Tuning a minibinder against a lipoprotein

The starting design was a 64-residue minibinder that laid a three-stranded sheet across the helices of its target, a lipoprotein.

Target sequence, possibly a single domain: MTLRITISTILLLALTGCSSPKQPASQPQRALCGTGDPMTQTTLYFGLNRPQGAAITEAEWQSFVDEQVTPRFQDGLTVFAAKGQWMGNDGRLARENSRALLLIHAPNQTSEHKIEALRTLYKQHFAQDAVMRVDNPVCVAF

Starting binder: QSGSFFVGVSDDKEELEREAREKKEKLLKGEYPDYNIRIYEFEFKDDNGNIKYDASLWASKKKQ

This is the structural model for those sequences.
Amino acid sequence: MTLRITISTILLLALTGCSSPKQPASQPQRALCGTGDPMTQTTLYFGLNRPQGAAITEAEWQSFVDEQVTPRFQDGLTVFAAKGQWMGNDGRLARENSRALLLIHAPNQTSEHKIEALRTLYKQHFAQDAVMRVDNPVCVAF
Amino acid sequence: QSGSFFVGVSDDKEELEREAREKKEKLLKGEYPDYNIRIYEFEFKDDNGNIKYDASLWASKKKQ
């Protein structure tokens, strides 16, 4: 059976926030860049463990980048191999191979949607609980 | 054992859904015949306040 599912389910969670940037106003004074243009750097951290079964493979990861990330961020992206580590609630050290995806974009609603879509798709496709997101204002020059 | 594919972004929901179904059919007839392929859609507002839709496919291999 082919499911024509429009499990467009989770995007409606975004309704709760109206997904605005955390700041109620565009606070940064754009004139603060001496060199380059003011933009946002978003870094997403993707864990490669799965709750059941083998870890997410490099081929699966690369396919996600090629097919989901690049089409949404065609101006470019950077991926770093990384390792996450933390103390679990049971006091045990946890380690996980991960990938850090660095995106440079304008701080607008289209970029906000694209980033949140990537987080949602990854979590759903690979049964992940979270994709950590860190945003920083940056000045960008080429 | 999985694959993920972007379909597109559009303000025309029915056209986007048609494109998604067509891409799904091509994948099933081509490289992914033994896969379950699901369509995912998002609704969002763009920078002008217009409603848009974003669609993707996810292919996962059928279990025996």

The binder's first strand ran along target Glu67 and Gln68. On the second, Tyr40, Phe42 and Phe44 covered the target helix from His113 to His125. The third paired Asp54 with target Arg72, while Asp47 reached from a loop to target Asn108, Gln109 and Thr110. Every structure and effect on binding here is a computed estimate, not a measurement.

1. S4T+F44L changed Ser4, which hydrogen-bonded to target Gln68, and Phe44, which rested against target His113. With these swapped in, the binder was predicted to be much weaker than the starting design, and it had no reliable pose. Leucine may have been a poor substitute for a flat ring against histidine, though threonine could also have contributed.

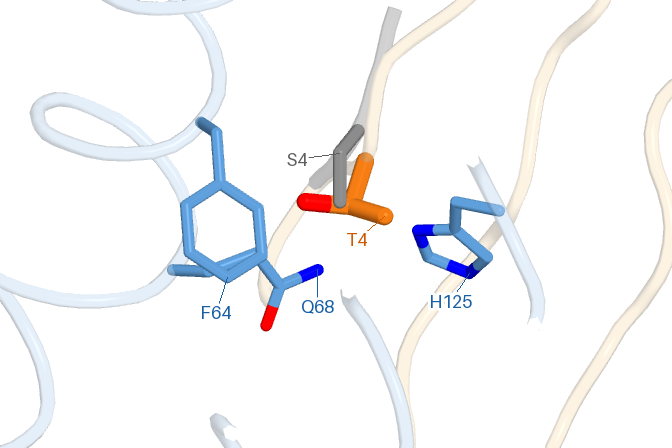
S4T overlaid on the earlier pose, with the old side chain gray, the new one orange, and target Phe64, Gln68 and His125 blue. Here and below, any dashes link polar atoms that lie close in one sampled model; only those that persist from model to model count as bonds in the text.

2. D46G+L57Y replaced Asp46, which grazed target Gln109 and Thr110, and Leu57, which grazed target Gln68 and His125. Predicted affinity decreased, and the binder's placement became uncertain. Such light contacts explained little, but glycine may have loosened the strand.

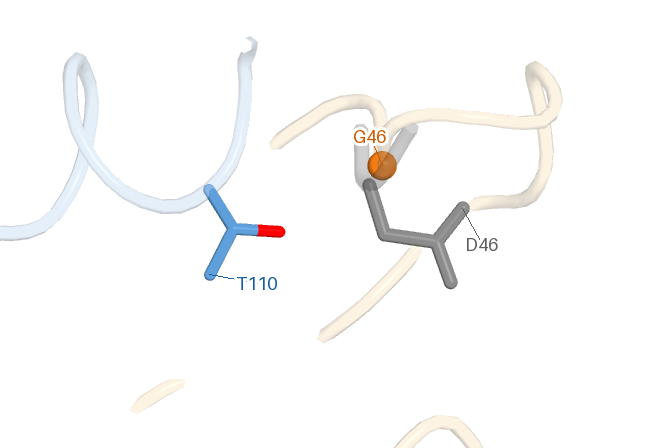
D46G beside target Thr110.

3. E43G+F44L+L57G altered Phe44 at target His113, the peripheral Leu57, and Glu43, which had no steady target contact. This design was predicted to associate far less readily than the start. No dependable pose emerged, perhaps because glycines, which are poor strand formers, compounded the loss of the ring.

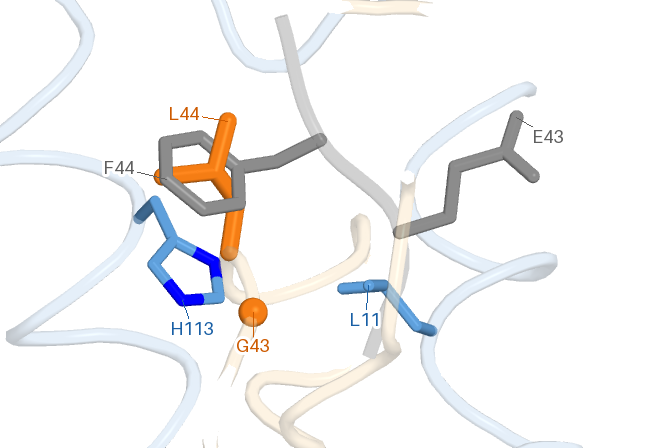
F44L and E43G overlaid on the earlier pose, with target Leu11 and His113.

4. I37Y+F44Q changed Ile37, which made no lasting contact, and again took Phe44 off target His113. Modelled affinity was severely compromised, with no clear docking position. Polar glutamine probably could not supply the packing that phenylalanine had.

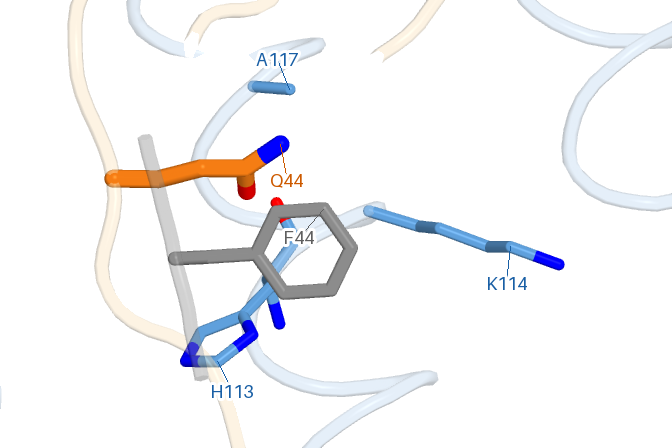
F44Q near target His113, Lys114 and Ala117.

5. S4R+D54E+W58N replaced Ser4 at target Gln68, Asp54 at target Arg72 and His113, and Trp58 at target His125. The binder ended up far weaker in the prediction and could not be placed reliably. Glutamate kept the charge but lengthened the reach, arginine added bulk and asparagine removed nonpolar surface, any of which might have hurt.

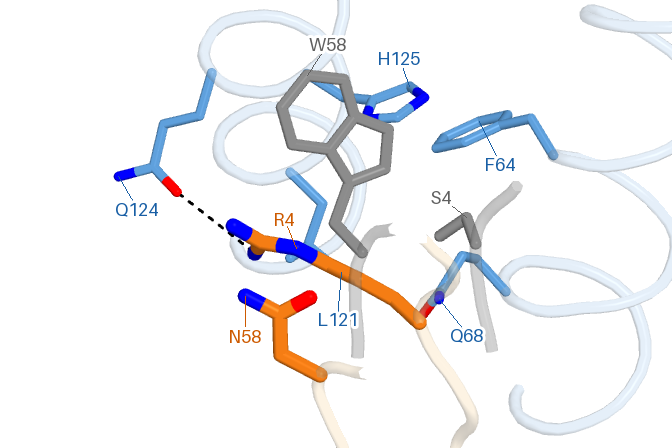
S4R and W58N among target Phe64, Gln68, Leu121, Gln124 and His125.

6. I37Q+D46N+S56N combined two outlying positions with Ser56, which hydrogen-bonded to target Gln68 and Arg72 and touched Leu121. The variant's computed affinity fell sharply, leaving its pose unresolved. A plausible reason was that asparagine crowded a space suited to serine's small hydroxyl.

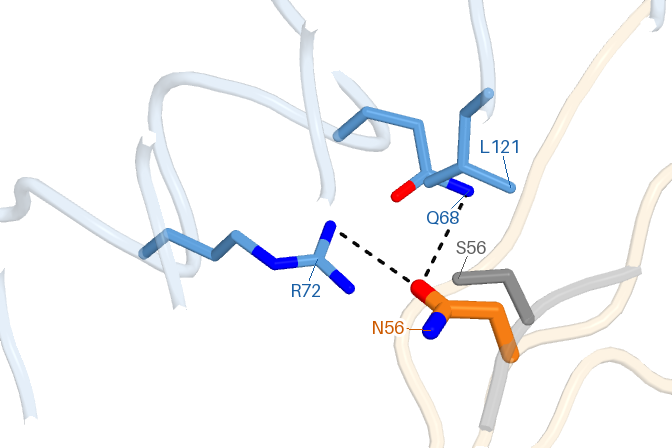
S56N with target Gln68, Arg72 and Leu121.

7. I39M+F42R changed Ile39, which had no steady partner, and Phe42, which nestled among target His113, Ala117, Thr120 and Leu121. The design was expected to associate much less readily than the start. It found no convincing pose, probably because burying a charge in this largely nonpolar patch was costly.

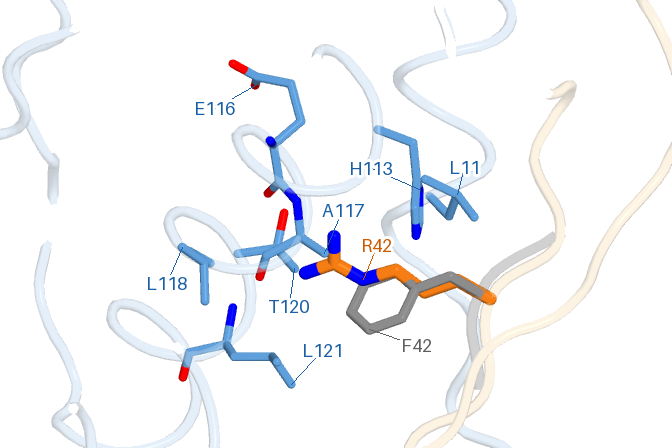
F42R overlaid on the earlier pose, with target residues including His113, Ala117, Thr120 and Leu121.

8. G3Y+Y40V+S60T replaced Gly3, which skimmed target Ser63, Tyr40, which lay against target Leu121, Gln124 and His125, and the binder's noncontacting Ser60. Predicted affinity improved, and all three replacements were carried forward as the best design so far. Tyr3 packed against target Ser63, Val40 only brushed target Leu121, and Thr60 stayed off the interface. Binder Ser2 gained a backbone hydrogen bond to target His125, while Asp47 traded its bonds to target Thr110 for packing against Gln109. The added surface at position 3 or the strand-friendly valine and threonine may have helped, but none was tested alone.

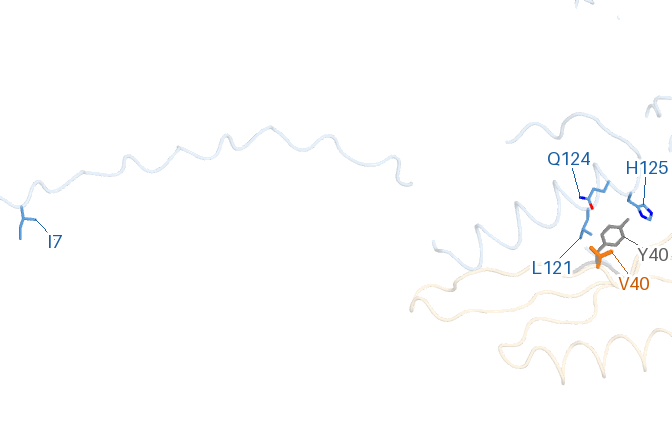
Y40V with target Ile7, Leu121, Gln124 and His125.

9. F5Y+D47Y+D54M altered Phe5 at target Glu67, Asp47 at target Asn108 and Gln109, and Asp54 at target Arg72 and His113. These swaps gave a much weaker predicted binder than design 8, with no settled pose. Methionine could not form Asp54's salt bridge, which was likely part of the cost.

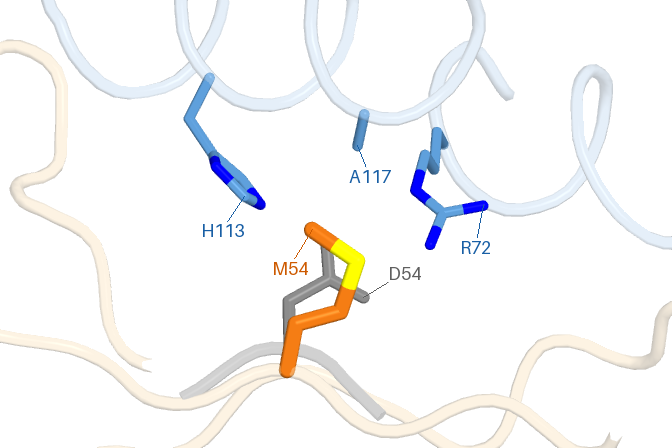
D54M overlaid on the earlier pose, with target Arg72, His113 and Ala117.

10. F6L+D47R changed the loop's Asp47 along with Phe6, which shared a backbone hydrogen bond with target Glu67 and leaned on Pro71 and Arg72. Modelled affinity decreased steeply, and the placement was unreliable. Leucine may have covered the proline less well, or the loop may not have tolerated a reversed charge.

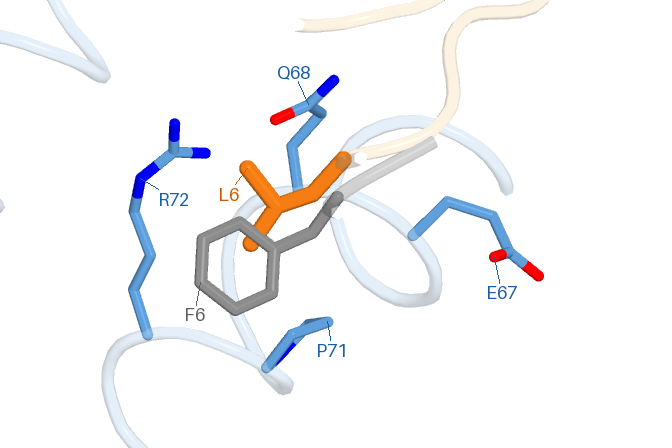
F6L beside target Glu67, Gln68, Pro71 and Arg72.

11. D54N+W58N replaced Asp54, the partner of target Arg72, and Trp58, which now touched target Gln124 and hydrogen-bonded to His125. The variant was predicted to associate far less readily than the best design so far and lacked a clear pose. Asparagine kept aspartate's shape without its charge, suggesting that the salt bridge mattered, although losing tryptophan could also explain the result.

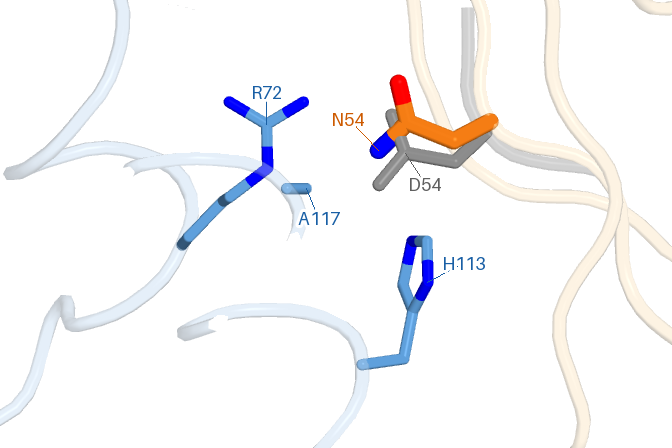
D54N overlaid on the earlier pose, with target Arg72, His113 and Ala117.

12. Q1Y+V40F+K45T changed Gln1, Val40 and Lys45, which lightly touched target Glu60, Leu121 and Gln109, respectively. Computed affinity was compromised. Tyr1 and Phe40 packed more fully against their partners, while Thr45 stayed marginal. Binder Asp47 regained a hydrogen bond to target Thr110, but Ser2 lost its bond to target His125. These mixed changes did not clearly explain the decline.

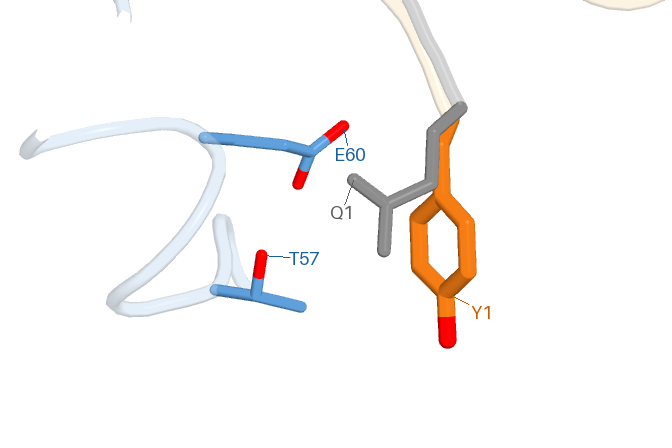
Q1Y near target Thr57 and Glu60.

13. F5T+L57T replaced Phe5, which lay against target Glu67, and Leu57, which grazed target Gln68. With both threonines in, the binder was predicted to be weaker. Thr5 only skimmed target Glu67 and Gln68, and Thr57 remained peripheral, so the lost ring packing seemed the likelier cause.

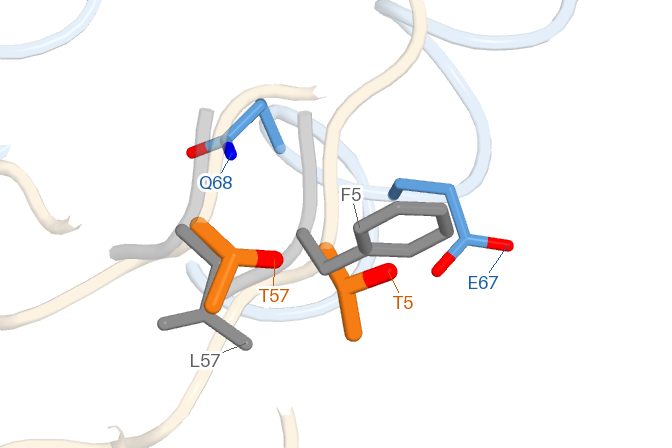
F5T and L57T with target Glu67 and Gln68.

14. F42W+F44I changed both phenylalanines beside target His113, with Phe42 also covering target Ala117, Thr120 and Leu121. Predicted affinity dropped heavily, and no trustworthy pose remained. Tryptophan may have been too large for the patch, or branched isoleucine a poor match for the histidine.

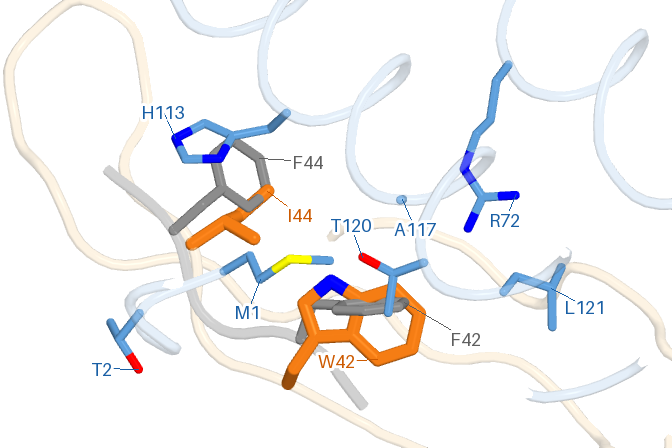
F42W and F44I with target residues including Arg72, His113, Ala117, Thr120 and Leu121.

15. S2M+F44L altered Ser2, whose backbone bonded to target His125, and Phe44 at target His113. The design was expected to associate far less readily than design 8, and its position was uncertain. Because a backbone bond need not depend on the side chain, suspicion again fell on losing the ring at 44.

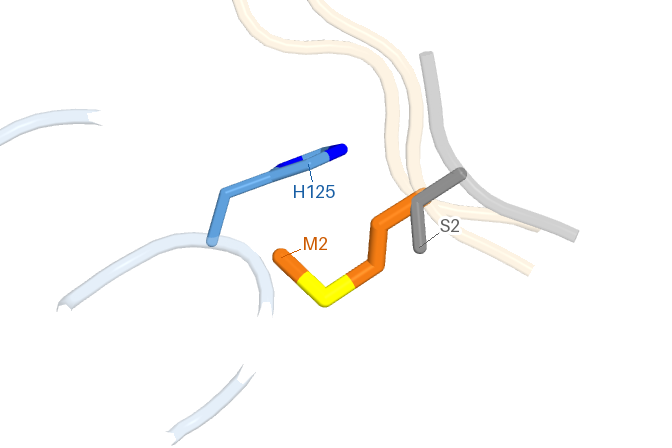
S2M beside target His125.

16. F6K+F42L took Phe6 off target Pro71 and Arg72, and Phe42 off the patch around target Ala117. Modelled affinity was badly compromised, with no dependable pose. Lysine may have been repelled by the arginine, and leucine may have filled the patch incompletely.

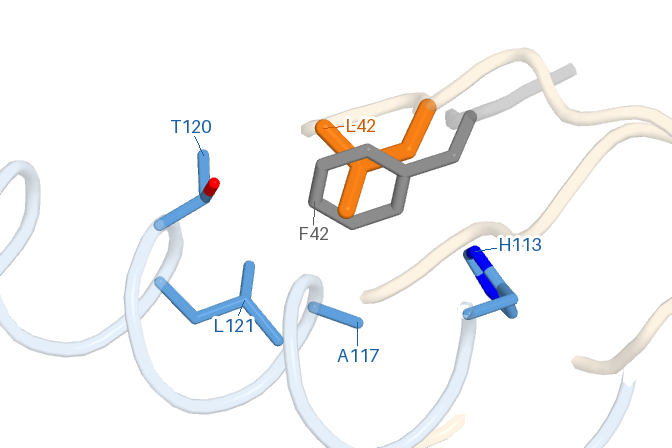
F42L among target His113, Ala117, Thr120 and Leu121.

17. S2K+F5R+D47W replaced Ser2 at target His125, Phe5 at target Glu67, and Asp47 at target Asn108 and Gln109. The result was a far weaker predicted binder that could not be placed with confidence. Any attraction to the target's glutamates apparently failed to offset losing Phe5's ring and the loop's small hydrogen-bond acceptor.

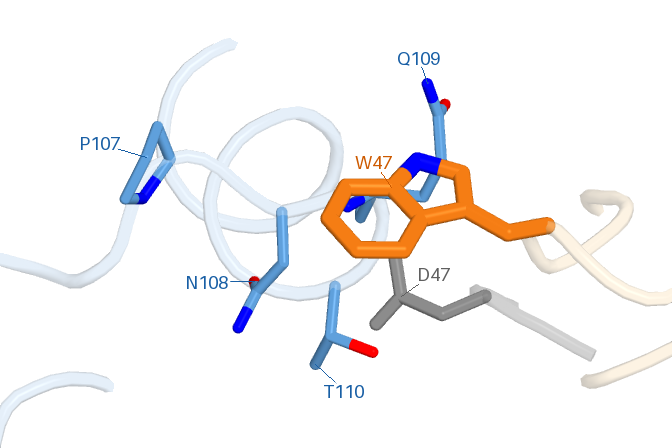
D47W overlaid on the earlier pose, with target Pro107, Asn108, Gln109 and Thr110.

18. F42M+W58L changed Phe42, on the patch around target Ala117, and Trp58, against target Gln124 and His125. Predicted affinity increased greatly over design 8, making this the best design so far. Met42 kept all of phenylalanine's partners, and Leu58 still packed against target His125. The first strand's contacts shifted too: Ser2 met target Phe126, Tyr3 met target Glu60, and Phe5 regained a backbone hydrogen bond to target Gln68. Ser2's bond to target His125 and Asp47's packing against target Gln109 were lost. Slimmer nonpolar side chains may have let the sheet settle better, though neither replacement could be credited alone.

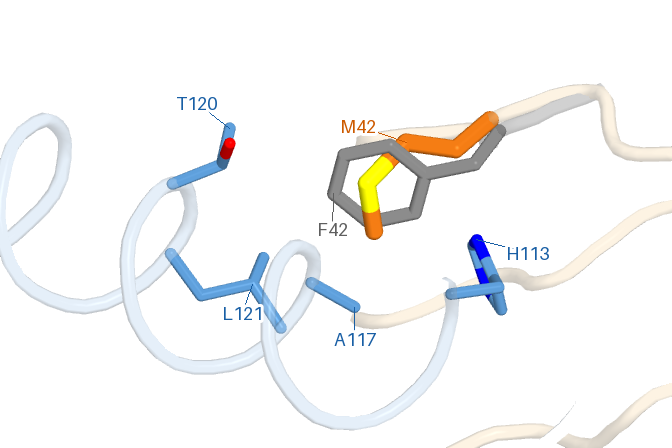
F42M among target His113, Ala117, Thr120 and Leu121.

19. V40W+M42L+L58T replaced Val40, now packed against target Leu121, Met42 on the neighbouring patch, and Leu58 at target His125. The variant was predicted to associate much less readily than design 18. Trp40 lay against target Gln124 and His125, and Thr58 still met that histidine, but Leu42 reached only target His113 and Ala117. Binder positions 40, 42 and 56 all lost their packing against target Leu121, while Ser2 lost target Phe126 and Phe5 its bond to target Gln68. Uncovering Leu121 probably contributed to the decline.

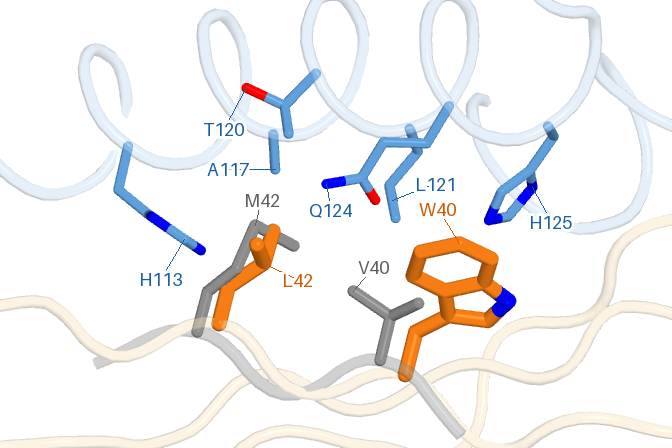
M42L and V40W with target His113, Ala117, Thr120, Leu121, Gln124 and His125.

Design 18 was the best overall. It carried G3Y+Y40V+F42M+W58L+S60T, had a confidently modelled interface, and was predicted to bind far better than the start.

Final binder: QSYSFFVGVSDDKEELEREAREKKEKLLKGEYPDYNIRIVEMEFKDDNGNIKYDASLLATKKKQ

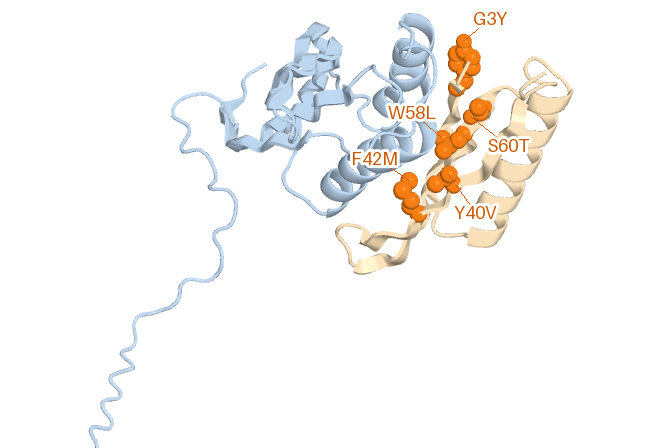
The final complex, with the target pale blue, the binder pale orange, and side chains that differ from the start as orange spheres.

The predictions favored moderately sized nonpolar side chains along the target helix from Ala117 to His125: valine at binder position 40, flexible methionine at 42 and leucine at 58, with target Leu121 kept covered. Rings were preferred elsewhere, with Phe44 against target His113, Phe6 against target Pro71 and Arg72, Phe5 against target Glu67, and Tyr3 against target Glu60 and Ser63.

The favored polar contacts came from short side chains. Binder Ser4 and Ser56 bonded to target Gln68, Asp54 paired with target Arg72, and Asp47 held target Gln109 and Thr110.

The predictions argued against replacing Phe44 or either of those aspartates, adding glycines to the strands, placing positive charge at 6 or 42, or making 58 small and polar. Designs with leucine or tryptophan at 42, or a ring returned to 40, also fared worse. Because every design combined replacements, the firmest lessons were those that recurred, above all keeping Phe44 and Asp54.